The target is the zinc-dependent sulfurtransferase SufU from Deinococci, or possibly one domain of it: MGLLEELYREIILRHYKNPQNYGELPGARLRVKGENPSCGDQVELQIETDGQRITELRFLGQGCAISQASASLMTELVKGKSWEEALALERKFKAMVVDGAPPAPELGDLAALSGVHRLPARVKCATLAWNALEQAAREAAGG

The starting design is a 72-residue minibinder: DPQEEREDKIFFALLQVLFELEDAFDDTDDKGERRAIARAIRKTIRLMRKYAPMFAGFIDEIEEDVEYFVNN

Structure prediction before any mutation:
């Protein structure tokens, strides 16, 4: 299976066309923005947290299919998890898309983005929402 | 909507052609064959833009990835 076929799998296109957890989260106290300076892709995470867990999560933004699908899949995966669990998943995700590590089973449908490691230009797209999540974790910890 | 259904069919048919051309590109080390296949890929993208314009955003992304792929 070639790179284009791996990248433009039906699940990626589905999440781009109908993203999960897209929209505003009224009353969210934690709001974190990210931007890819290379192409101008933008994301904003809006988060409810009790300080330990991500209790609700929505995202807004504009971007390519890879960045939007990554954000959609990320929000499905990390909602309800502790910040520690979410950051562990981020490390596994980045190992896959940056370093080409085999997809960890815990990543679920995010494994569809494994082809990204072969396209350096798309790595920043795939990690945009995850970088914003990491920043949100720091802010949730009081920092 | 019949127009959207037609564009949808055209887009996915040409996307499958791109997947086959990518496989052919990967299967050869001959510079002449790689150049010819790259030209076929670019022509396929032009047809997608002409006959499936509702997918223009996807086609832009595919073209960026293709240009990286065929040049590296």

All structures and binding outcomes here come from computer prediction and are not measurements.

The binder meets the target with its first and third helices. On helix 1, F12 lies against target L13, F19 against target L4 and E5, and E22 hydrogen-bonds to the backbone of target L3 and L4. On helix 3, F58 meets target L13 and A65, E61 meets target C64 and A65, and I62 and D65 touch target Y8. Binder E64 and D65 form salt bridges with target R122, while binder V66 and Y68 rest on target L4 and L119, respectively.

Problem: The starting design is the running best. How does a mutant with F19K and E22L, both on helix 1, compare?

Solution: Predicted binding is essentially unchanged, and the running best stays. The lysine keeps contact with target E5 but leaves L4. The leucine touches target L4 but cannot make the glutamate's backbone hydrogen bonds. Those contacts appear dispensable here, unless the replacements offset each other.

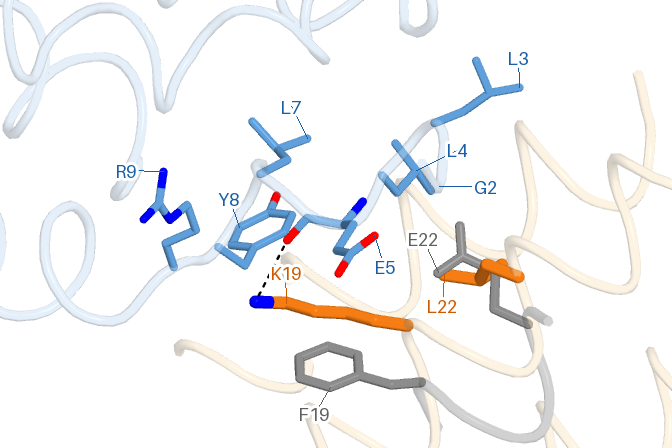
F19K and E22L near target L3, L4 and E5, with old side chains gray, new ones orange and target residues blue. Each close-up shows one of several predicted models, with close polar atoms joined by dashes; a bond that most other predictions lack is treated as absent in the text.

Problem: What does E61S, a shorter and uncharged side chain on helix 3, do?

Solution: This mutant is predicted to bind far more tightly and becomes the running best. Serine gives up contact with target C64, keeps the hydrogen bonds to target A65 and R122, and adds packing and a backbone hydrogen bond with target Y8. Binder F55 and F58 gain contacts with target L13 and I12, respectively, suggesting that the small side chain lets the helix settle closer.

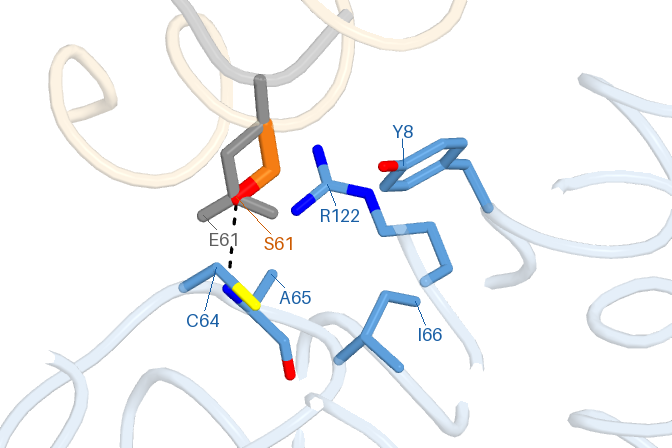
E61S among target Y8, C64, A65 and R122.

Problem: With S61 carried forward, what follows from D65A and Y68N on helix 3?

Solution: Predicted affinity is much lower, and no reliable complex emerges. Alanine cannot reproduce the aspartate's hydrogen bond to target Y8 or its salt bridge with target R122. Asparagine lacks the ring that covers target L119 and P120. This mutant alone cannot separate the two losses.

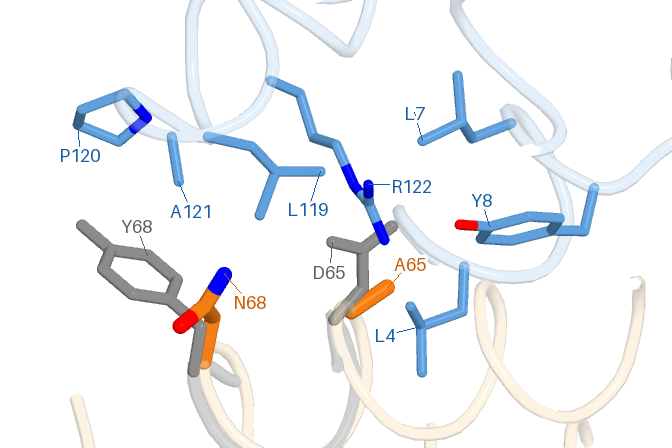
D65A and Y68N overlaid on the earlier pose, near target Y8, L119, P120 and R122.

Problem: How does V66L, which adds one carbon on helix 3, fare?

Solution: It comes out behind in the prediction. Valine only grazes target L4 in the running best, whereas leucine packs against it. The contacts do not explain the decline.

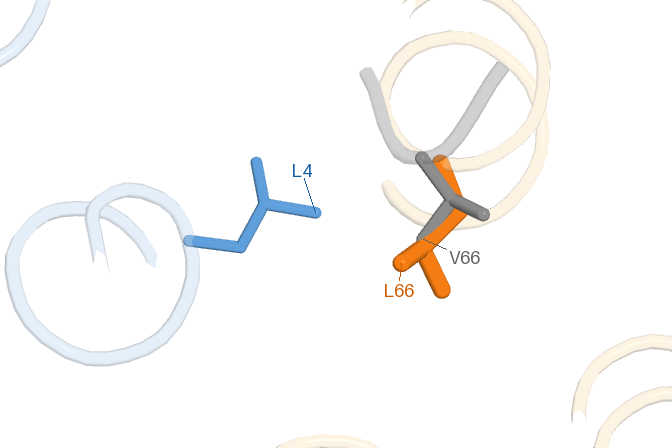
V66L beside target L4.

Problem: What happens when F58W enlarges an aromatic ring on helix 3?

Solution: Predicted binding is reduced. Phenylalanine sits among target Y8, I12, L13, Y16 and A65. Tryptophan keeps only target L13 and Y16 and adds K17, while binder F55 loses target L13. The larger ring probably fits this hydrophobic pocket less well.

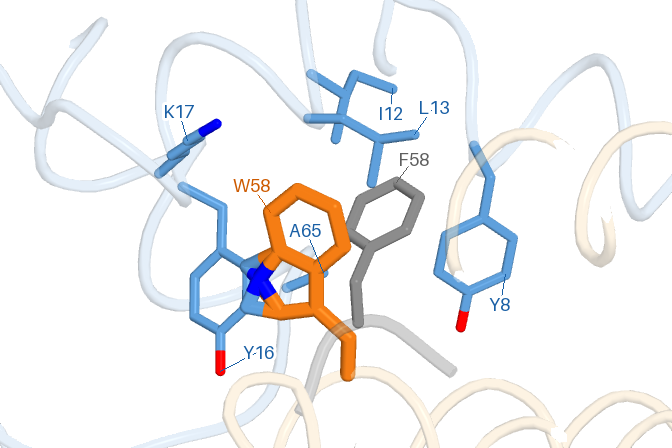
F58W with target Y8, I12, L13, Y16, K17 and A65.

Problem: What is the effect of two lysines, F19K on helix 1 and I62K on helix 3?

Solution: The mutant is predicted to bind far more weakly, and its placement is uncertain. In the running best, F19 covers target L4 and E5, and I62 lies against target Y8. Since F19K is tolerated in the first mutant, a charge beside the tyrosine ring is the likelier cause, though I62K is not tested alone.

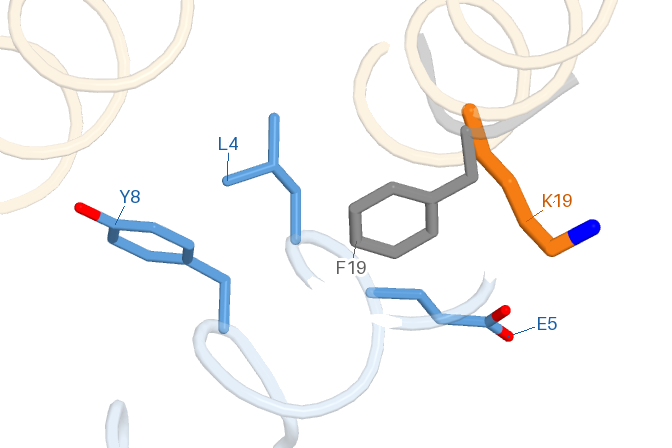
F19K near target L4, E5 and Y8.

Problem: How does D65W on helix 3 compare with the running best?

Solution: It falls far behind in the prediction, with no dependable pose. Tryptophan removes the carboxylate that engages target Y8 and R122 and puts a large ring in its place. Lost polar bonds, crowding or both could be responsible.

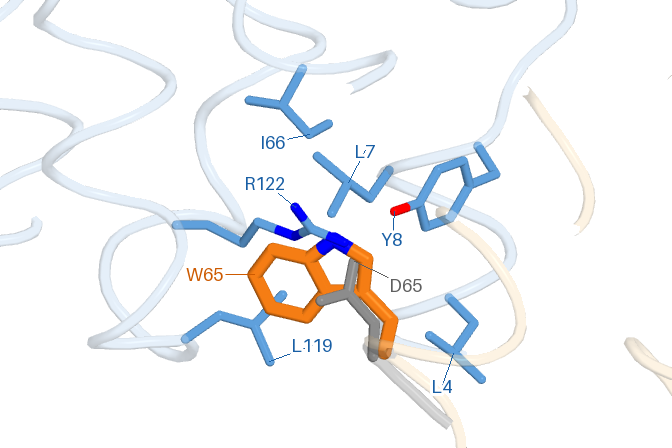
D65W overlaid on the earlier pose, near target Y8, L119 and R122.

Problem: And what of the small replacement D65A by itself?

Solution: Predicted affinity again drops sharply, and the binder finds no clear position. Alanine is too small to crowd the site, so the common cause appears to be loss of the aspartate's bonds to target Y8 and R122. The large decline does not require Y68N.

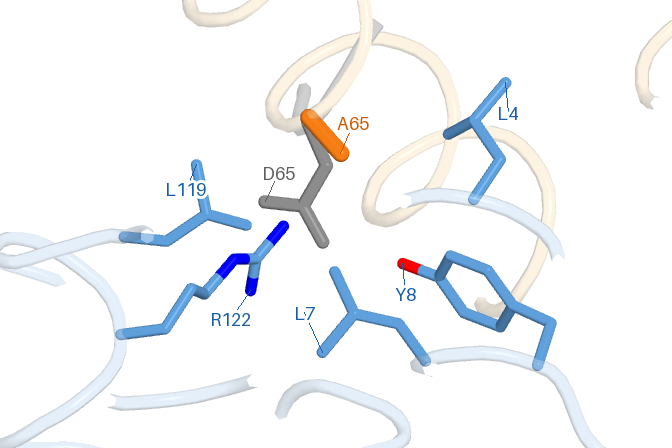
D65A facing target Y8, L119 and R122.

Problem: What does F58M, a flexible hydrophobic side chain on helix 3, do?

Solution: The mutant is predicted to bind more weakly. Methionine retains target L13, Y16 and A65 but misses Y8 and I12, which tryptophan also misses. Both results suggest that the phenyl ring has the shape to reach that part of the pocket.

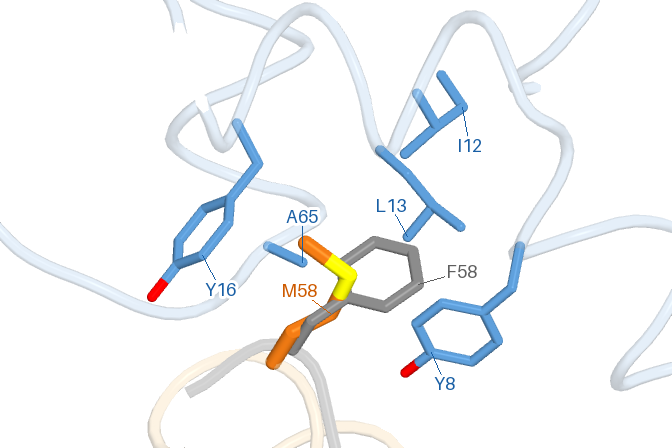
F58M among target Y8, I12, L13, Y16 and A65.

Problem: How do D65W and Y68L fare together on helix 3?

Solution: Predicted binding is greatly reduced, with no trustworthy arrangement of the chains. The carboxylate serving target Y8 and R122 is gone, as is the ring over target L119 and P120. D65W alone causes a large drop, so little can be said of Y68L except that it offers no rescue.

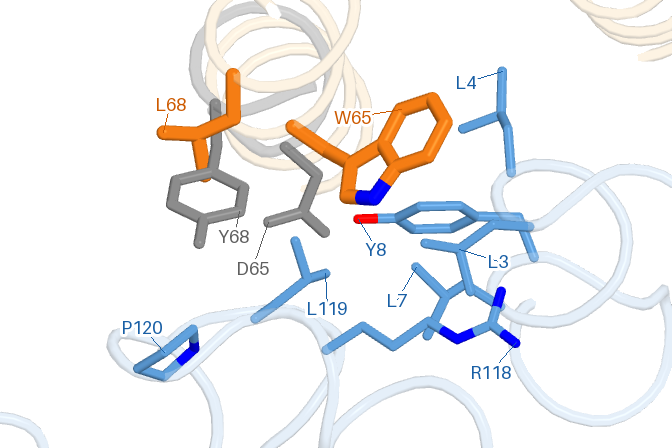
D65W and Y68L near target L7, Y8, L119 and P120.

Problem: What comes of pairing E22V on helix 1 with I62E on helix 3?

Solution: The pair comes out far behind in the prediction and cannot be placed reliably. Valine cannot make the glutamate's hydrogen bonds to the backbone of target L3, L4 and E5, and I62E charges a side chain that packs against target Y8. The tolerance of E22L in the first mutant points toward binder position 62, without proving it.

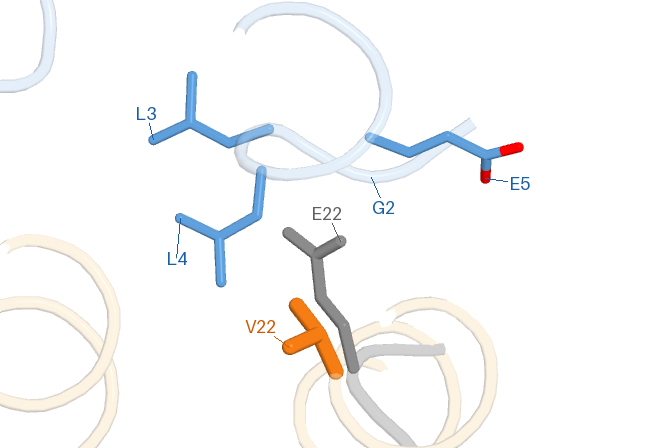
E22V overlaid on the earlier pose, beside target G2, L3, L4 and E5.

Problem: What does F55W do in the loop before helix 3?

Solution: Predicted affinity is lower. Tryptophan keeps the contact with target L13 and adds K17, but binder Y68 loses target P120 at the other end of the helix. The bulkier ring may shift the binder, although the contacts give no firm explanation.

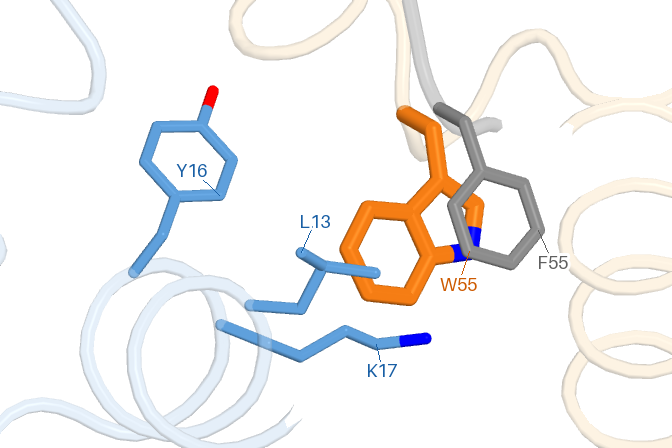
F55W near target L13, Y16 and K17.

Problem: Where does a mutant with F12V on helix 1 and D65M on helix 3 stand?

Solution: It is predicted to bind far more weakly, with no well-defined position on the target. Valine removes the ring that lies against target L13, and methionine cannot supply the aspartate's polar bonds to target Y8 and R122. Given the single replacements at binder position 65, D65M is probably enough to explain the drop, leaving the effect of F12V unknown.

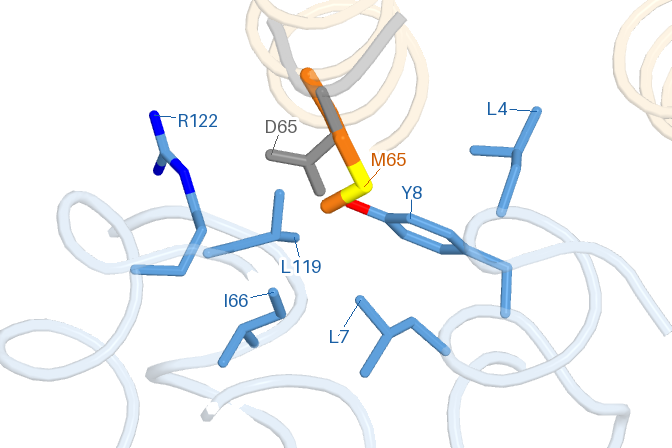
D65M near target Y8, L119 and R122.

Problem: How does a mutant with D60S and F69I, both on helix 3, compare?

Solution: Predicted binding is improved, and both replacements join S61 in the running best. Where phenylalanine only brushes target L4, isoleucine packs against target L3 and L4, and binder V66 regains that same L4. Binder position 60 has no steady target contact before or after. A branched side chain nesting against the leucines plausibly explains the gain, but neither replacement is tested alone.

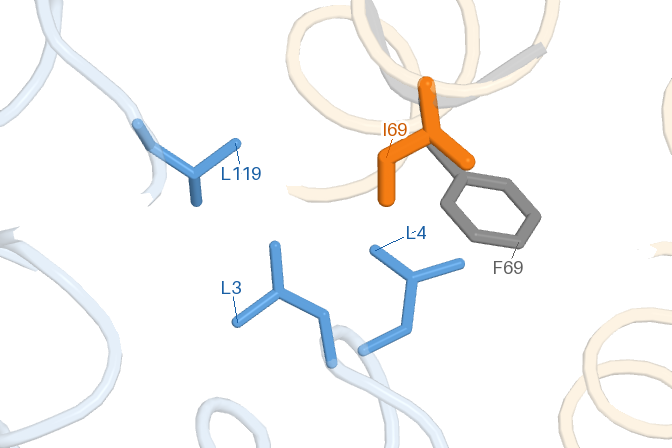
F69I near target L3, L4 and L119.

Problem: On this new background, what happens when G57F adds a ring to helix 3?

Solution: The mutant is predicted to bind more weakly. Glycine lies at the edge of target Y16, and phenylalanine merely skims target G63. Binder D8 and F12 gain contacts with target K17, but binder F55 loses target L13 and K17, and binder F58 loses target I12. The lost packing seems to outweigh the gains.

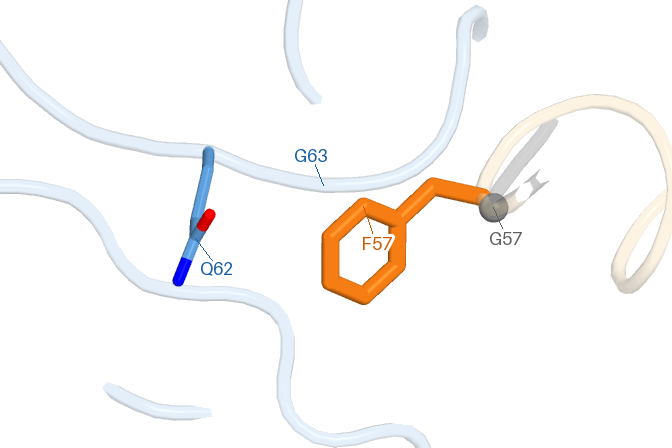
G57F near target Q62 and G63, with the earlier binder overlaid on the new pose.

Problem: What follows from G57V with D65L, both on helix 3?

Solution: Predicted affinity is far lower, and no convincing complex forms. Leucine resembles aspartate in outline but cannot make its polar bonds to target Y8 and R122, which probably accounts for much of the drop. Any effect of valine near target Y16 cannot be separated out.

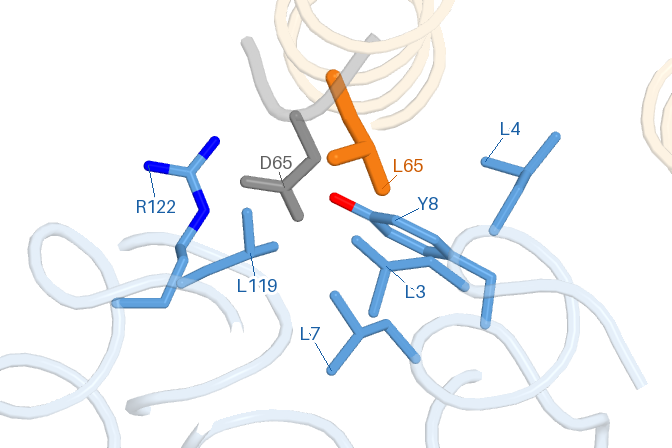
D65L facing target L7, Y8, L119 and R122.

Problem: What is the result of F11V on helix 1 with S61M on helix 3?

Solution: Predicted binding is sharply reduced, leaving the pose unresolved. In the running best, F11 has only a glancing contact with target L13, whereas S61 fits against target Y8, A65 and R122. Methionine, like the original glutamate, may be too long for that spot, though F11V could contribute.

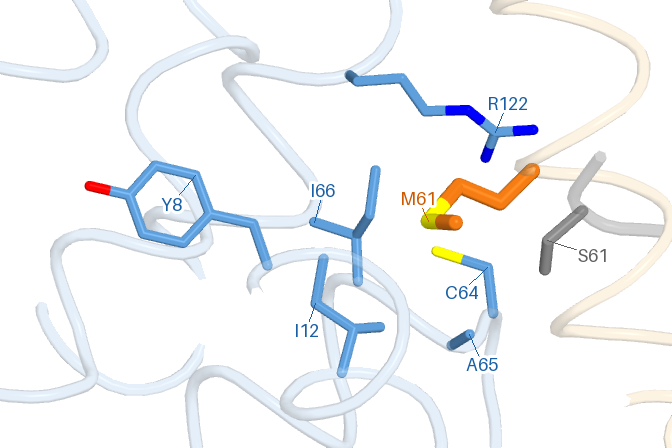
S61M among target Y8, C64, A65 and R122.

Problem: What does D8E, a longer acidic side chain on helix 1, do?

Solution: Predicted affinity is about the same, so the running best stays. Aspartate hardly reaches target K17, and glutamate has no steady partner, as fits a position on the rim of the interface.

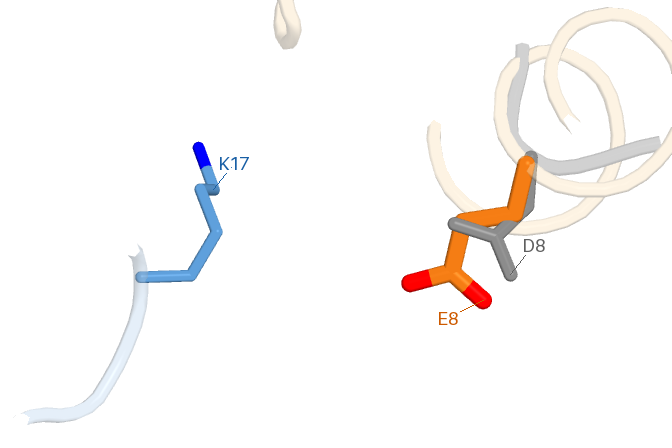
D8E near target K17.

Problem: How does D8E fare when combined with I41M on helix 2?

Solution: This mutant comes out ahead in the prediction, and both replacements are kept. The glutamate still has no steady partner. Unlike isoleucine, methionine just reaches target L4, and binder L18 now packs there too, while binder E22 loses its hydrogen bond to target E5. Since D8E alone changes little, I41M is the likely source of the gain, perhaps by adjusting the packing around target L4.

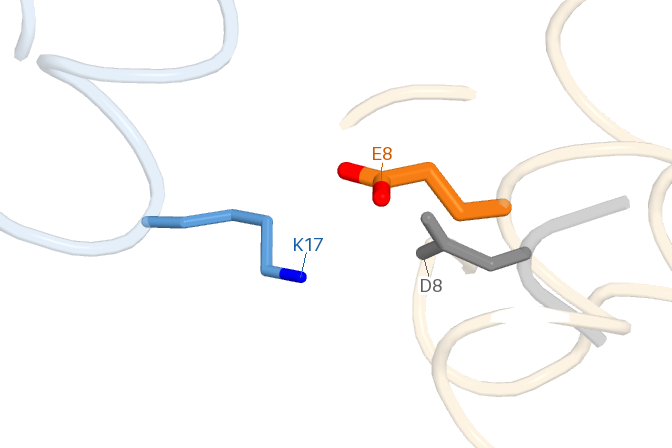
The D8E replacement of this pair, with target K17.

The best design overall carries D8E, I41M, D60S, E61S and F69I, and is predicted to bind far more tightly than the start, with a confidently modelled interface: DPQEEREEKIFFALLQVLFELEDAFDDTDDKGERRAIARAMRKTIRLMRKYAPMFAGFISSIEEDVEYIVNN

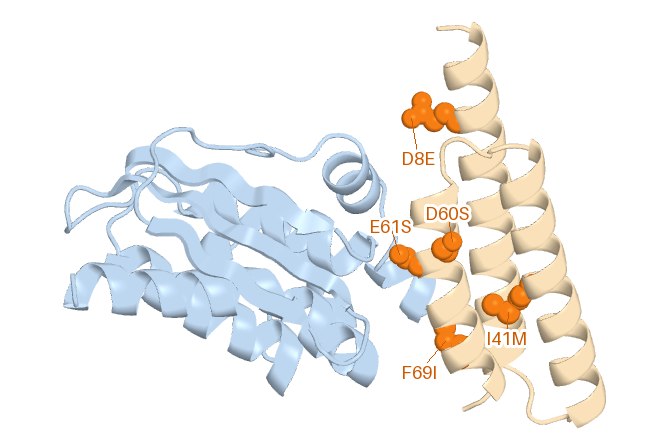
The whole final complex, with the target pale blue, the binder pale orange and the side chains that differ from the start as orange spheres.

The predictions favor a binder anchored by helix 3 around target Y8 and R122. Binder position 65 calls for aspartate, which bonds to both, and position 61 for a small residue such as serine. Position 62 appears to suit a hydrophobic side chain against the tyrosine. Phenylalanine is preferred at binder position 58, in the pocket lined by target Y8, I12, L13, Y16 and A65, and at binder position 55 beside it.

The predictions also favor hydrophobic cover for target L3 and L4, supplied by binder L18, F19, V66 and I69, with M41 nearby. They disfavor removing the carboxylate at binder position 65, exchanging F58 for methionine or tryptophan, and adding bulk at 55, 57 or 66. On the evidence of paired replacements, a charge at 62 and methionine at 61 are also best avoided.